Side-chain substitutions in a minibinder against the mercuric resistance operon regulatory protein

The starting design was a helical minibinder of 79 residues directed at the bacterial mercuric resistance operon regulatory protein, on which it had no reliably predicted position. All structures and effects described here were computed by modelling complexes and comparing their interfaces, and none was measured.

Target sequence: MDALTIGQVAKQAGVGVETVRFYEREGLIAEPDRRPSGYRQYPPDAVQRIRFIRHAKELGFSLKEISELLSLRVDPDSTCADVRQRARDKIADIEEKMASLARMKAALERLVTKCRGKGPTTECPILEEIDREEDGDADS

Starting binder sequence: RTILEQAAEYVVERGPEYKLDISLEEAESVLADAVPYLEFGLDAGARDFIKRRYPNATEEQIELLKDGTDFYHYYMEMQ

Backbone model:
Amino acid sequence: MDALTIGQVAKQAGVGVETVRFYEREGLIAEPDRRPSGYRQYPPDAVQRIRFIRHAKELGFSLKEISELLSLRVDPDSTCADVRQRARDKIADIEEKMASLARMKAALERLVTKCRGKGPTTECPILEEIDREEDGDADS
Amino acid sequence: RTILEQAAEYVVERGPEYKLDISLEEAESVLADAVPYLEFGLDAGARDFIKRRYPNATEEQIELLKDGTDFYHYYMEMQ
């Protein structure tokens, strides 16, 4: 495939030109080759790499974690077990976040149940719980 | 000077190219509110939040705000 301009890379990868420049600057994609004329040209695999970054973000990987995945991908000493462990770590991270959100939801459901839309606001169990001392408070 | 201020400055500086007229304060507000979605790994959620907050924004304007959120999150992790 022919070499690509930054605009072509951005279009084919489904990102903005500023995103391509940011990824290049931070080493998430390789620095482009230059023609004898001096202008930048990107190999077609830059598009695939940016698509990889996009897809990994959709699975919840941060850009820092994606940088680590990209290193494993090109390391000849890396195995699928290394990648699998990163996926397992991400699953565990997601499970922890789901538990945190579940705690918040359950706390609000409990408060709503205690306040059946009756009584003065001066005796509102929801407002009272928000005002309570920090002893059992769980933040996120 | 903060990471949030730098990300918001990026959005404000690039905004005119996409006809986005947003103050630095408003940019800081939307990025700060969107980044928790990224902290939870919810990339599409951050974008959807931005779309809901700016229902009349063009796709390019949404993308710029999302880019700013991504830059904010990335720099937070790189500190």
């Amino acid at each position: 495939m022919d070499a690509l301009t930054i605009g072509q890379v951005a279009k084919q990868a489904g990102v903005g030109v500023e995103t391509v420049r940011f990824y290049e600057r931070e080493g998430l994609i390789a620095e482009p080759d230059r023609r004898p004329s001096g202008y930048r040209q990107y190999p077609p695999d830059a598009v695939q790499r940016i698509r990889f970054i996009r897809h990994a973000k959709e699975l919840g990987f941060s850009l820092k974690e994606i940088s680590e995945l990209l290193s494993l991908r090109v390391d000849p000493d890396s195995t699928c077990a290394d990648v699998r462990q990163r996926a397992r770590d991400k699953i565990a991270d997601i499970e922890e976040k789901m538990a945190s959100l579940a705690r918040m939801k359950a706390a609000l459901e409990r408060l709503v149940t205690k306040c059946r839309g009756k009584g003065p606001t001066t005796e509102c169990p929801i407002l009272e719980e928000i005002d309570r001392e920090e002893d059992g408070d769980a933040d996120s | 000077r903060t990471i949030l201020e730098q990300a918001a400055e990026y959005v404000v500086e690039r905004g005119p190219e996409y006809k986005l007229d947003i103050s630095l304060e408003e940019a800081e507000s939307v990025l700060a509110d969107a980044v928790p979605y990224l902290e939870f790994g919810l990339d599409a959620g951050a974008r959807d939040f931005i779309k809901r907050r700016y229902p009349n924004a063009t796709e390019e304007q949404i993308e710029l705000l999302k880019d700013g959120t991504d830059f904010y999150h990335y720099y937070m992790e790189m500190q």

Each mutant carried one substitution in the binder and was compared with the parent, meaning the best design up to that point.

1. Tyr74 to Leu, in the binder's fourth helix, lowered computed binding. Leucine kept the position hydrophobic but gave up the aromatic ring and its hydroxyl. Neither parent nor mutant could be placed on the target with confidence, so the decline could not be traced to a contact.

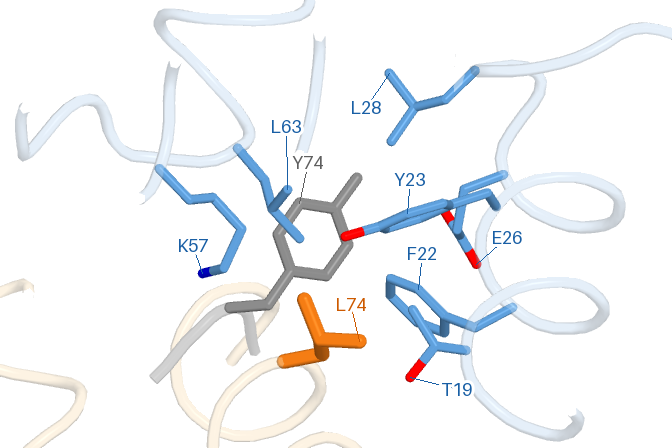
Tyr74 to Leu is shown with the old side chain in gray, the new one in orange and target residues, including Phe22, Glu26 and Leu63, in blue. Dashes in these pictures mark polar contacts in a single prediction; only those that persist from model to model count as bonds in the text.

2. With Phe40 to Asp, in the second helix, the mutant came out behind in the prediction. A large nonpolar ring became a small carboxylate, which is costly to remove from water. That cost may have mattered, but both complexes were too uncertain to show it.

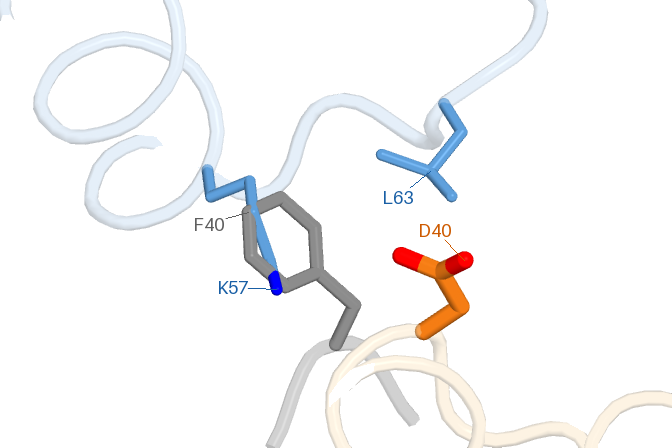
Phe40 to Asp is shown near target Lys57 and Leu63, with the old binder laid onto the new pose.

3. Computed binding went down with Tyr75 to Phe, in the fourth helix. Only the hydroxyl was removed, which suggested some role for that group, although no partner could be assigned to it without a dependable model of either complex.

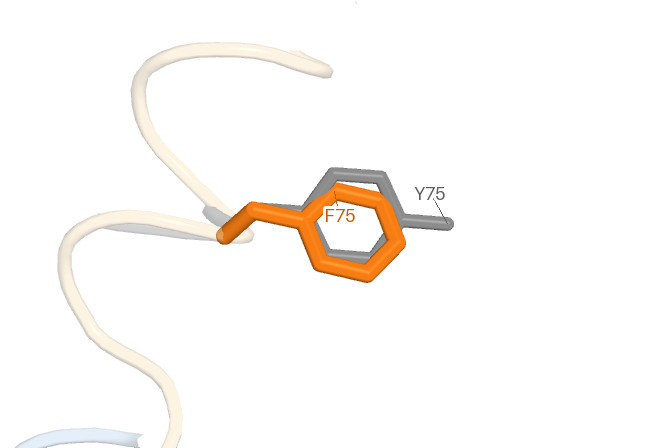
Tyr75 to Phe is shown with the old binder laid onto the new pose and no target residue near enough to draw.

4. Gly41 to Gln, in the loop after the second helix, put the mutant behind in the prediction. Glycine permits backbone angles that other residues adopt poorly, so glutamine may have strained the turn. The binder's placement remained unresolved and offered no further explanation.

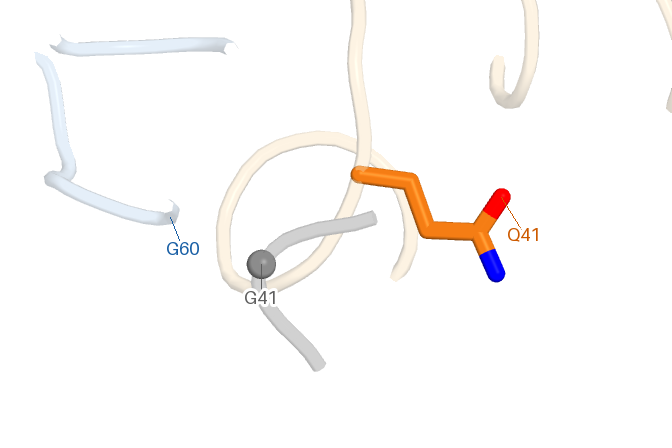
Gly41 to Gln is shown beside target Gly60.

5. Tyr74 to Glu reduced computed binding. An acidic side chain had now fallen short here, as had an aliphatic one, hinting that the ring was useful. Again there were no trustworthy contacts to compare, and the starting design remained the parent.

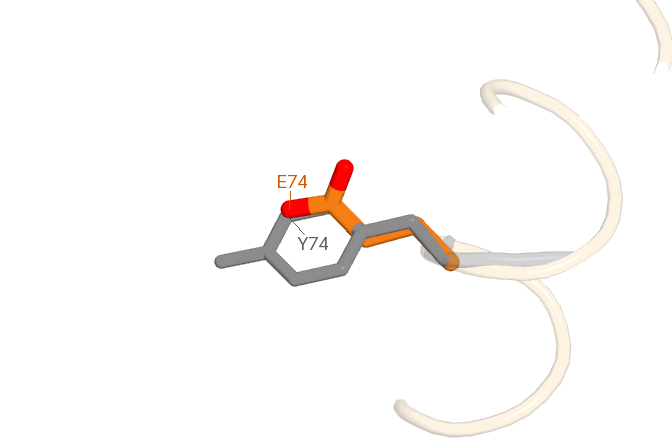
Tyr74 to Glu is shown with the old binder superposed on the new pose and no target residue within drawing range.

6. Phe40 to Leu came out ahead in the prediction. Unlike its parent, this mutant took up a well-defined position, with Leu40 resting against Lys97 in a target helix. The methylene groups of lysine offer a narrow nonpolar surface, which leucine plausibly fitted better than either a rigid ring or the short, charged aspartate. This mutant became the parent.

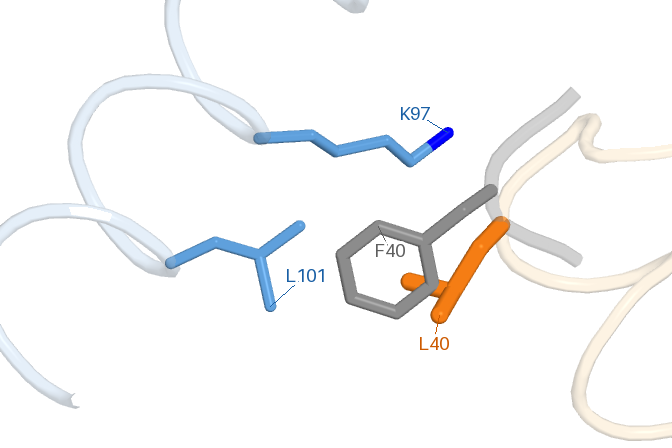
Phe40 to Leu is shown with target Lys97 and Leu101.

7. Asp67 to Glu, in the fourth helix, sent computed binding down. The aspartate had lain against target Thr19 and formed hydrogen bonds to both its side chain and its backbone, whereas the mutant had no settled placement. Since the charge was unchanged, the extra methylene probably made the side chain too long for this close approach.

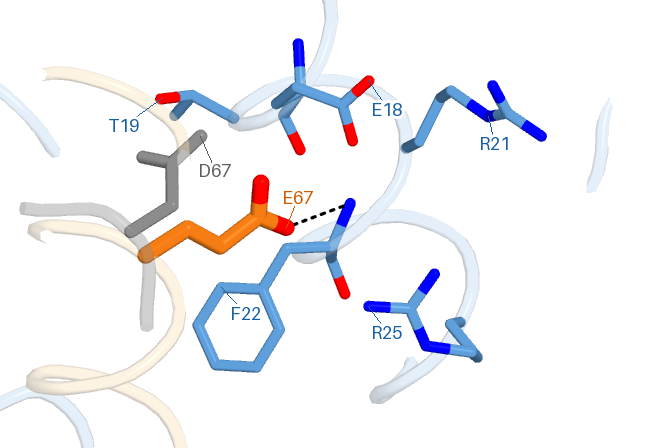
Asp67 to Glu is shown with target residues including Glu18, Thr19 and Phe22.

8. Glu77 to Asp, near the end of the fourth helix, left the mutant far behind in the prediction. Glutamate had reached Ser62 in a target loop to form a hydrogen bond while lying against target Lys64. With aspartate the docking became uncertain, perhaps because the shorter side chain could not carry the same charged group far enough.

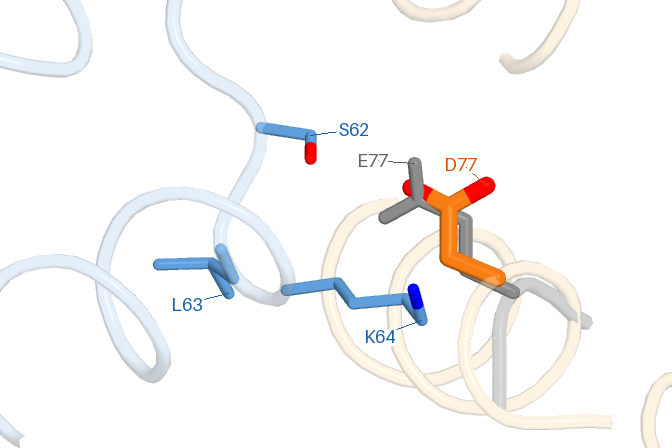
Glu77 to Asp is shown with target Ser62, Leu63 and Lys64, the mutant being laid onto the parent's pose.

9. Tyr74 to Leu, now made in the parent carrying Leu40, lowered computed binding sharply. Tyrosine had touched target Phe22 and Glu26 as well as Leu63 and Lys64, bridging two helical segments. The mutant could not be positioned reliably. Taken with the earlier leucine and glutamate mutants, this suggested that the site called for a broad ring and that hydrophobicity alone was insufficient.

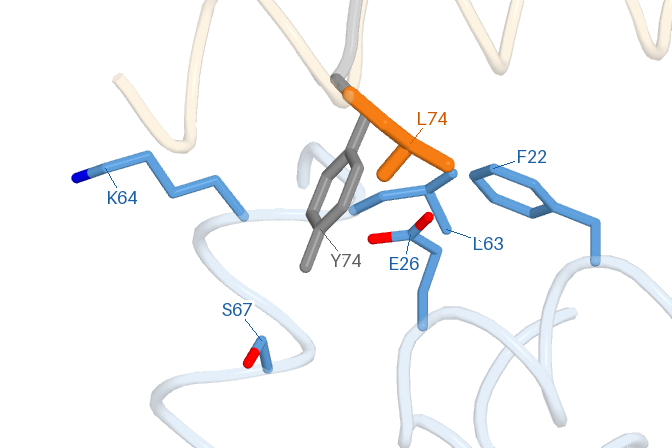
Tyr74 to Leu is shown on the parent's pose among target Phe22, Glu26, Leu63, Lys64 and Ser67.

10. The Tyr75 to Glu mutant came out behind in the prediction. Tyrosine had leaned on target Glu26 and formed a hydrogen bond with it, and its replacement left the complex poorly defined. An ionized glutamate cannot donate that bond and would be expected to repel the target carboxylate. Phenylalanine, tried earlier, also lacked a donor.

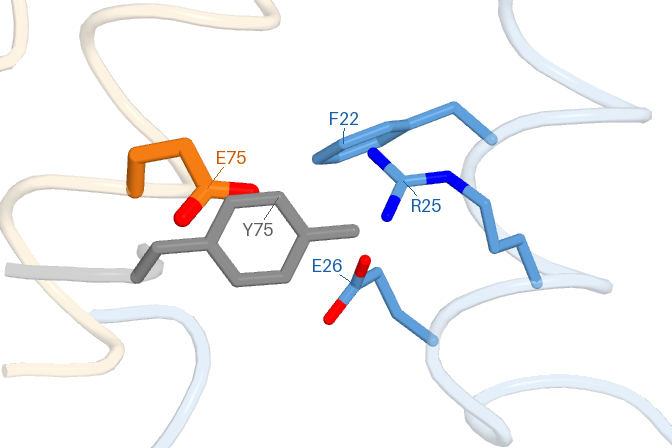
Tyr75 to Glu is shown with target Phe22, Arg25 and Glu26.

11. Computed binding went up with Phe71 to Leu, in the fourth helix. Both side chains lay against target Phe22, and the differences appeared elsewhere. The backbone of binder Glu39 gained a hydrogen bond to target Lys97, while binder Asp67 lost its bond to the backbone of target Thr19, and binder Tyr75 lost both its bond and its packing with target Glu26. The smaller residue may have let the binder settle differently, but this mixed exchange did not clearly explain the gain. Leu71 was carried forward with Leu40.

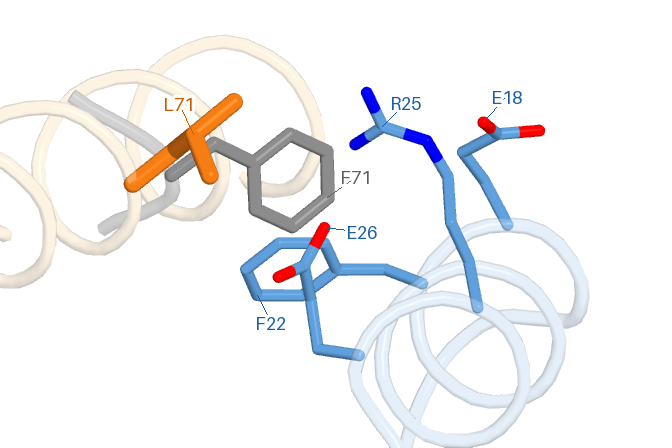
Phe71 to Leu is shown with target Glu18, Phe22, Arg25 and Glu26.

12. Glu63 to Lys, early in the fourth helix, caused a large drop in computed binding. Glutamate had formed hydrogen bonds with the backbone of target Gly16 and with target Thr19, where a loop led into a helix. Such sites often expose hydrogen-bond donors and favor a negative group. Lysine, a positively charged donor itself, presumably could not fill that role, and no convincing complex was obtained.

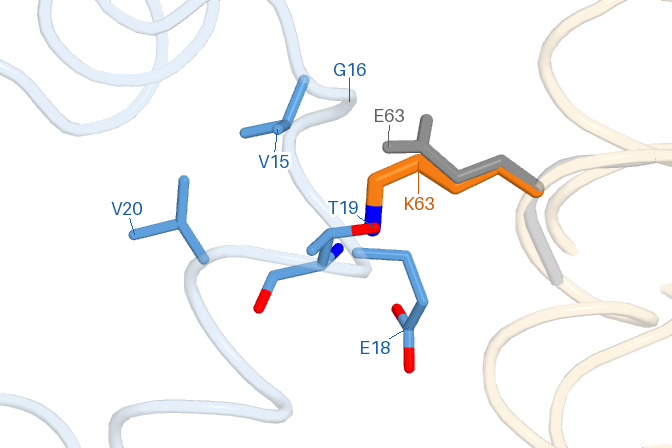
Glu63 to Lys is shown on the parent's pose with target residues including Gly16, Glu18 and Thr19.

13. Tyr75 to Asp came out far behind in the prediction. In this parent the tyrosine only grazed target Arg25, yet the mutant lost its defined position, so the old contact hardly accounted for the size of the effect. As with glutamate here, an added negative charge near target Glu26 was a possible cause.

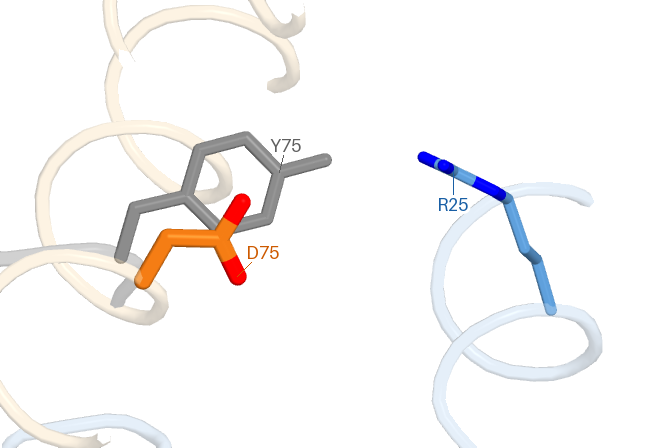
Tyr75 to Asp is shown beside target Arg25.

14. With Asp67 to Val, computed binding rose greatly. Aspartate had formed a hydrogen bond to target Thr19 and touched both it and Phe22. Valine gave up the bond but nestled against target Glu18, Thr19 and Phe22. Elsewhere, binder Glu63 gained packing against target Gly16, and binder Tyr75 recovered its hydrogen bond and packing with target Glu26. A compact nonpolar group probably suited this spot better than either acid because it avoided burying a charge near Glu18. Val67 joined Leu40 and Leu71 in the parent.

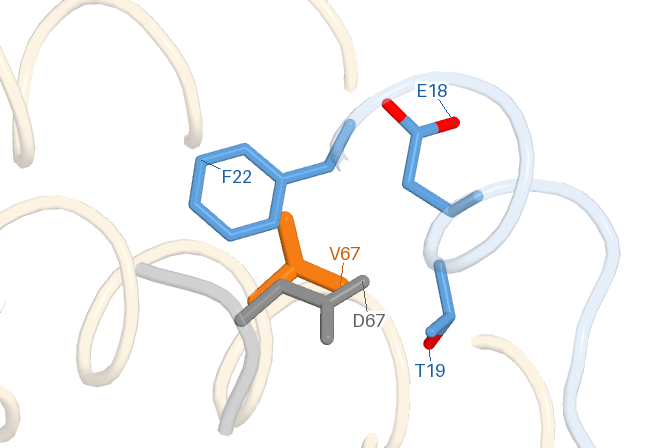
Asp67 to Val is shown with target Glu18, Thr19 and Phe22.

15. Glu63 to Leu put the mutant far behind in the prediction. Glutamate had rested on target Gly16 and bonded to its backbone and to target Thr19, whereas the leucine mutant had no dependable placement. Neither leucine nor lysine has a side chain able to accept these hydrogen bonds, so both results pointed to a need for an acceptor.

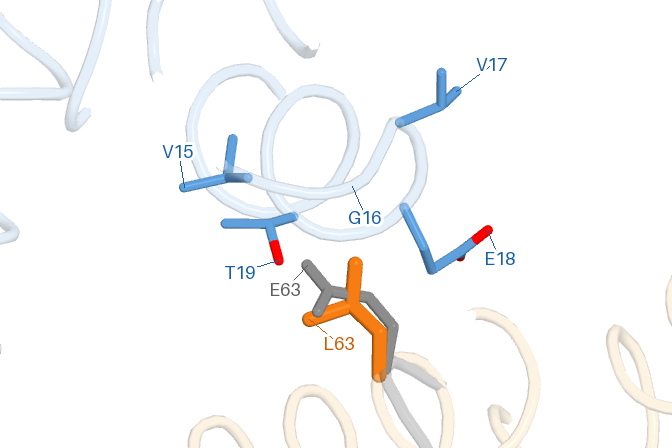
Glu63 to Leu is shown on the parent's pose beside target residues Val15 through Thr19.

16. Computed binding fell steeply with Leu64 to Lys, in the fourth helix. Leucine had made close contact with target Glu18. Although lysine might in principle have paired with that acid, the binder's position became uncertain. The site appeared to favor nonpolar packing over a complementary charge, though disturbance of the binder's own fold could not be excluded.

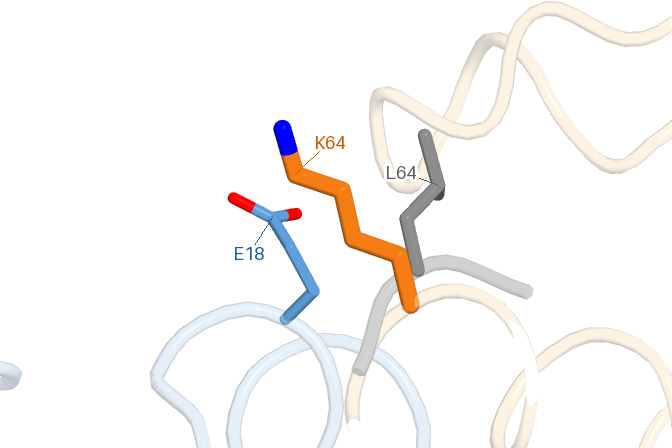
Leu64 to Lys is shown beside target Glu18.

17. Glu77 to Tyr came out behind in the prediction. The complex remained well defined and tyrosine still touched target Lys64, but the hydrogen bond to target Ser62 disappeared, as did the contact between binder Met78 and target Lys64. Together with the aspartate mutant, this implied that both the reach and the carboxylate of glutamate mattered.

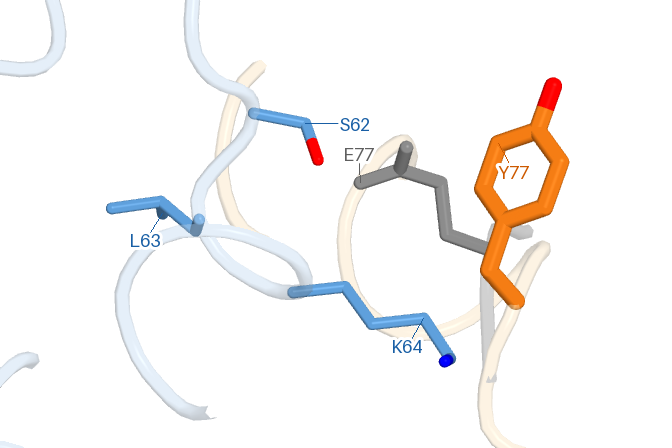
Glu77 to Tyr is shown with target Ser62, Leu63 and Lys64.

The best design overall was mutant 14, which combined Phe40 to Leu, Phe71 to Leu and Asp67 to Val. It came out far ahead of the starting design in the prediction, and its interface was modelled with confidence.

Final binder sequence: RTILEQAAEYVVERGPEYKLDISLEEAESVLADAVPYLELGLDAGARDFIKRRYPNATEEQIELLKVGTDLYHYYMEMQ

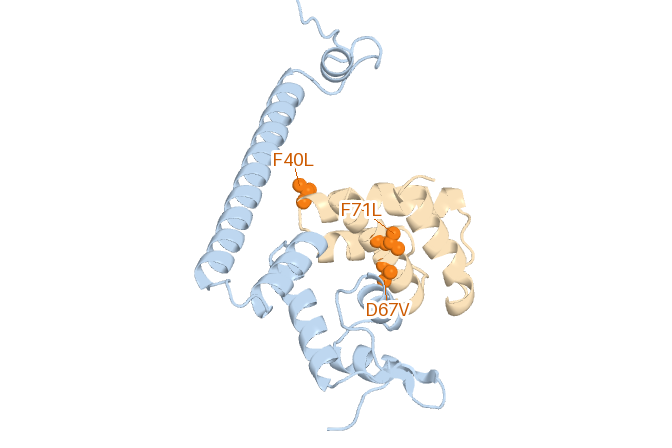
The whole final complex is shown with the target in pale blue, the binder in pale orange and the side chains that differ from the start as orange spheres.

The fourth helix carried most of this interface. Beyond the contacts already described, binder Asp70 lay against target Phe22 and Leu63, and both it and binder Asp43 formed salt bridges with target Lys57. From the binder's first helix, Tyr10 and Tyr18 made hydrogen bonds to target Glu18, and Arg14 made a salt bridge with it. Like charges remained close in two places, binder Arg14 near target Arg21 and binder Lys66 near target Lys57. None of these binder positions was varied, so their contributions went untested.

The predictions favored a binder with modestly sized aliphatic side chains at the packing sites: Leu64, Val67 and Leu71 along the target helix bearing Glu18, Thr19 and Phe22, and Leu40 against target Lys97. They favored tyrosine at binder position 74, to span two target segments, and at 75, to donate a hydrogen bond to target Glu26. Glutamate was preferred toward both ends of the fourth helix, at 63 for target Gly16 and Thr19 and at 77 for target Ser62. The choices to avoid, by the same predictions, were acids at 40, 67, 74 or 75, lysine at 63 or 64, phenylalanine in place of leucine at 40 or 71, and loss of either tyrosine or either anchoring glutamate, even through a substitution as conservative as Glu77 to Asp.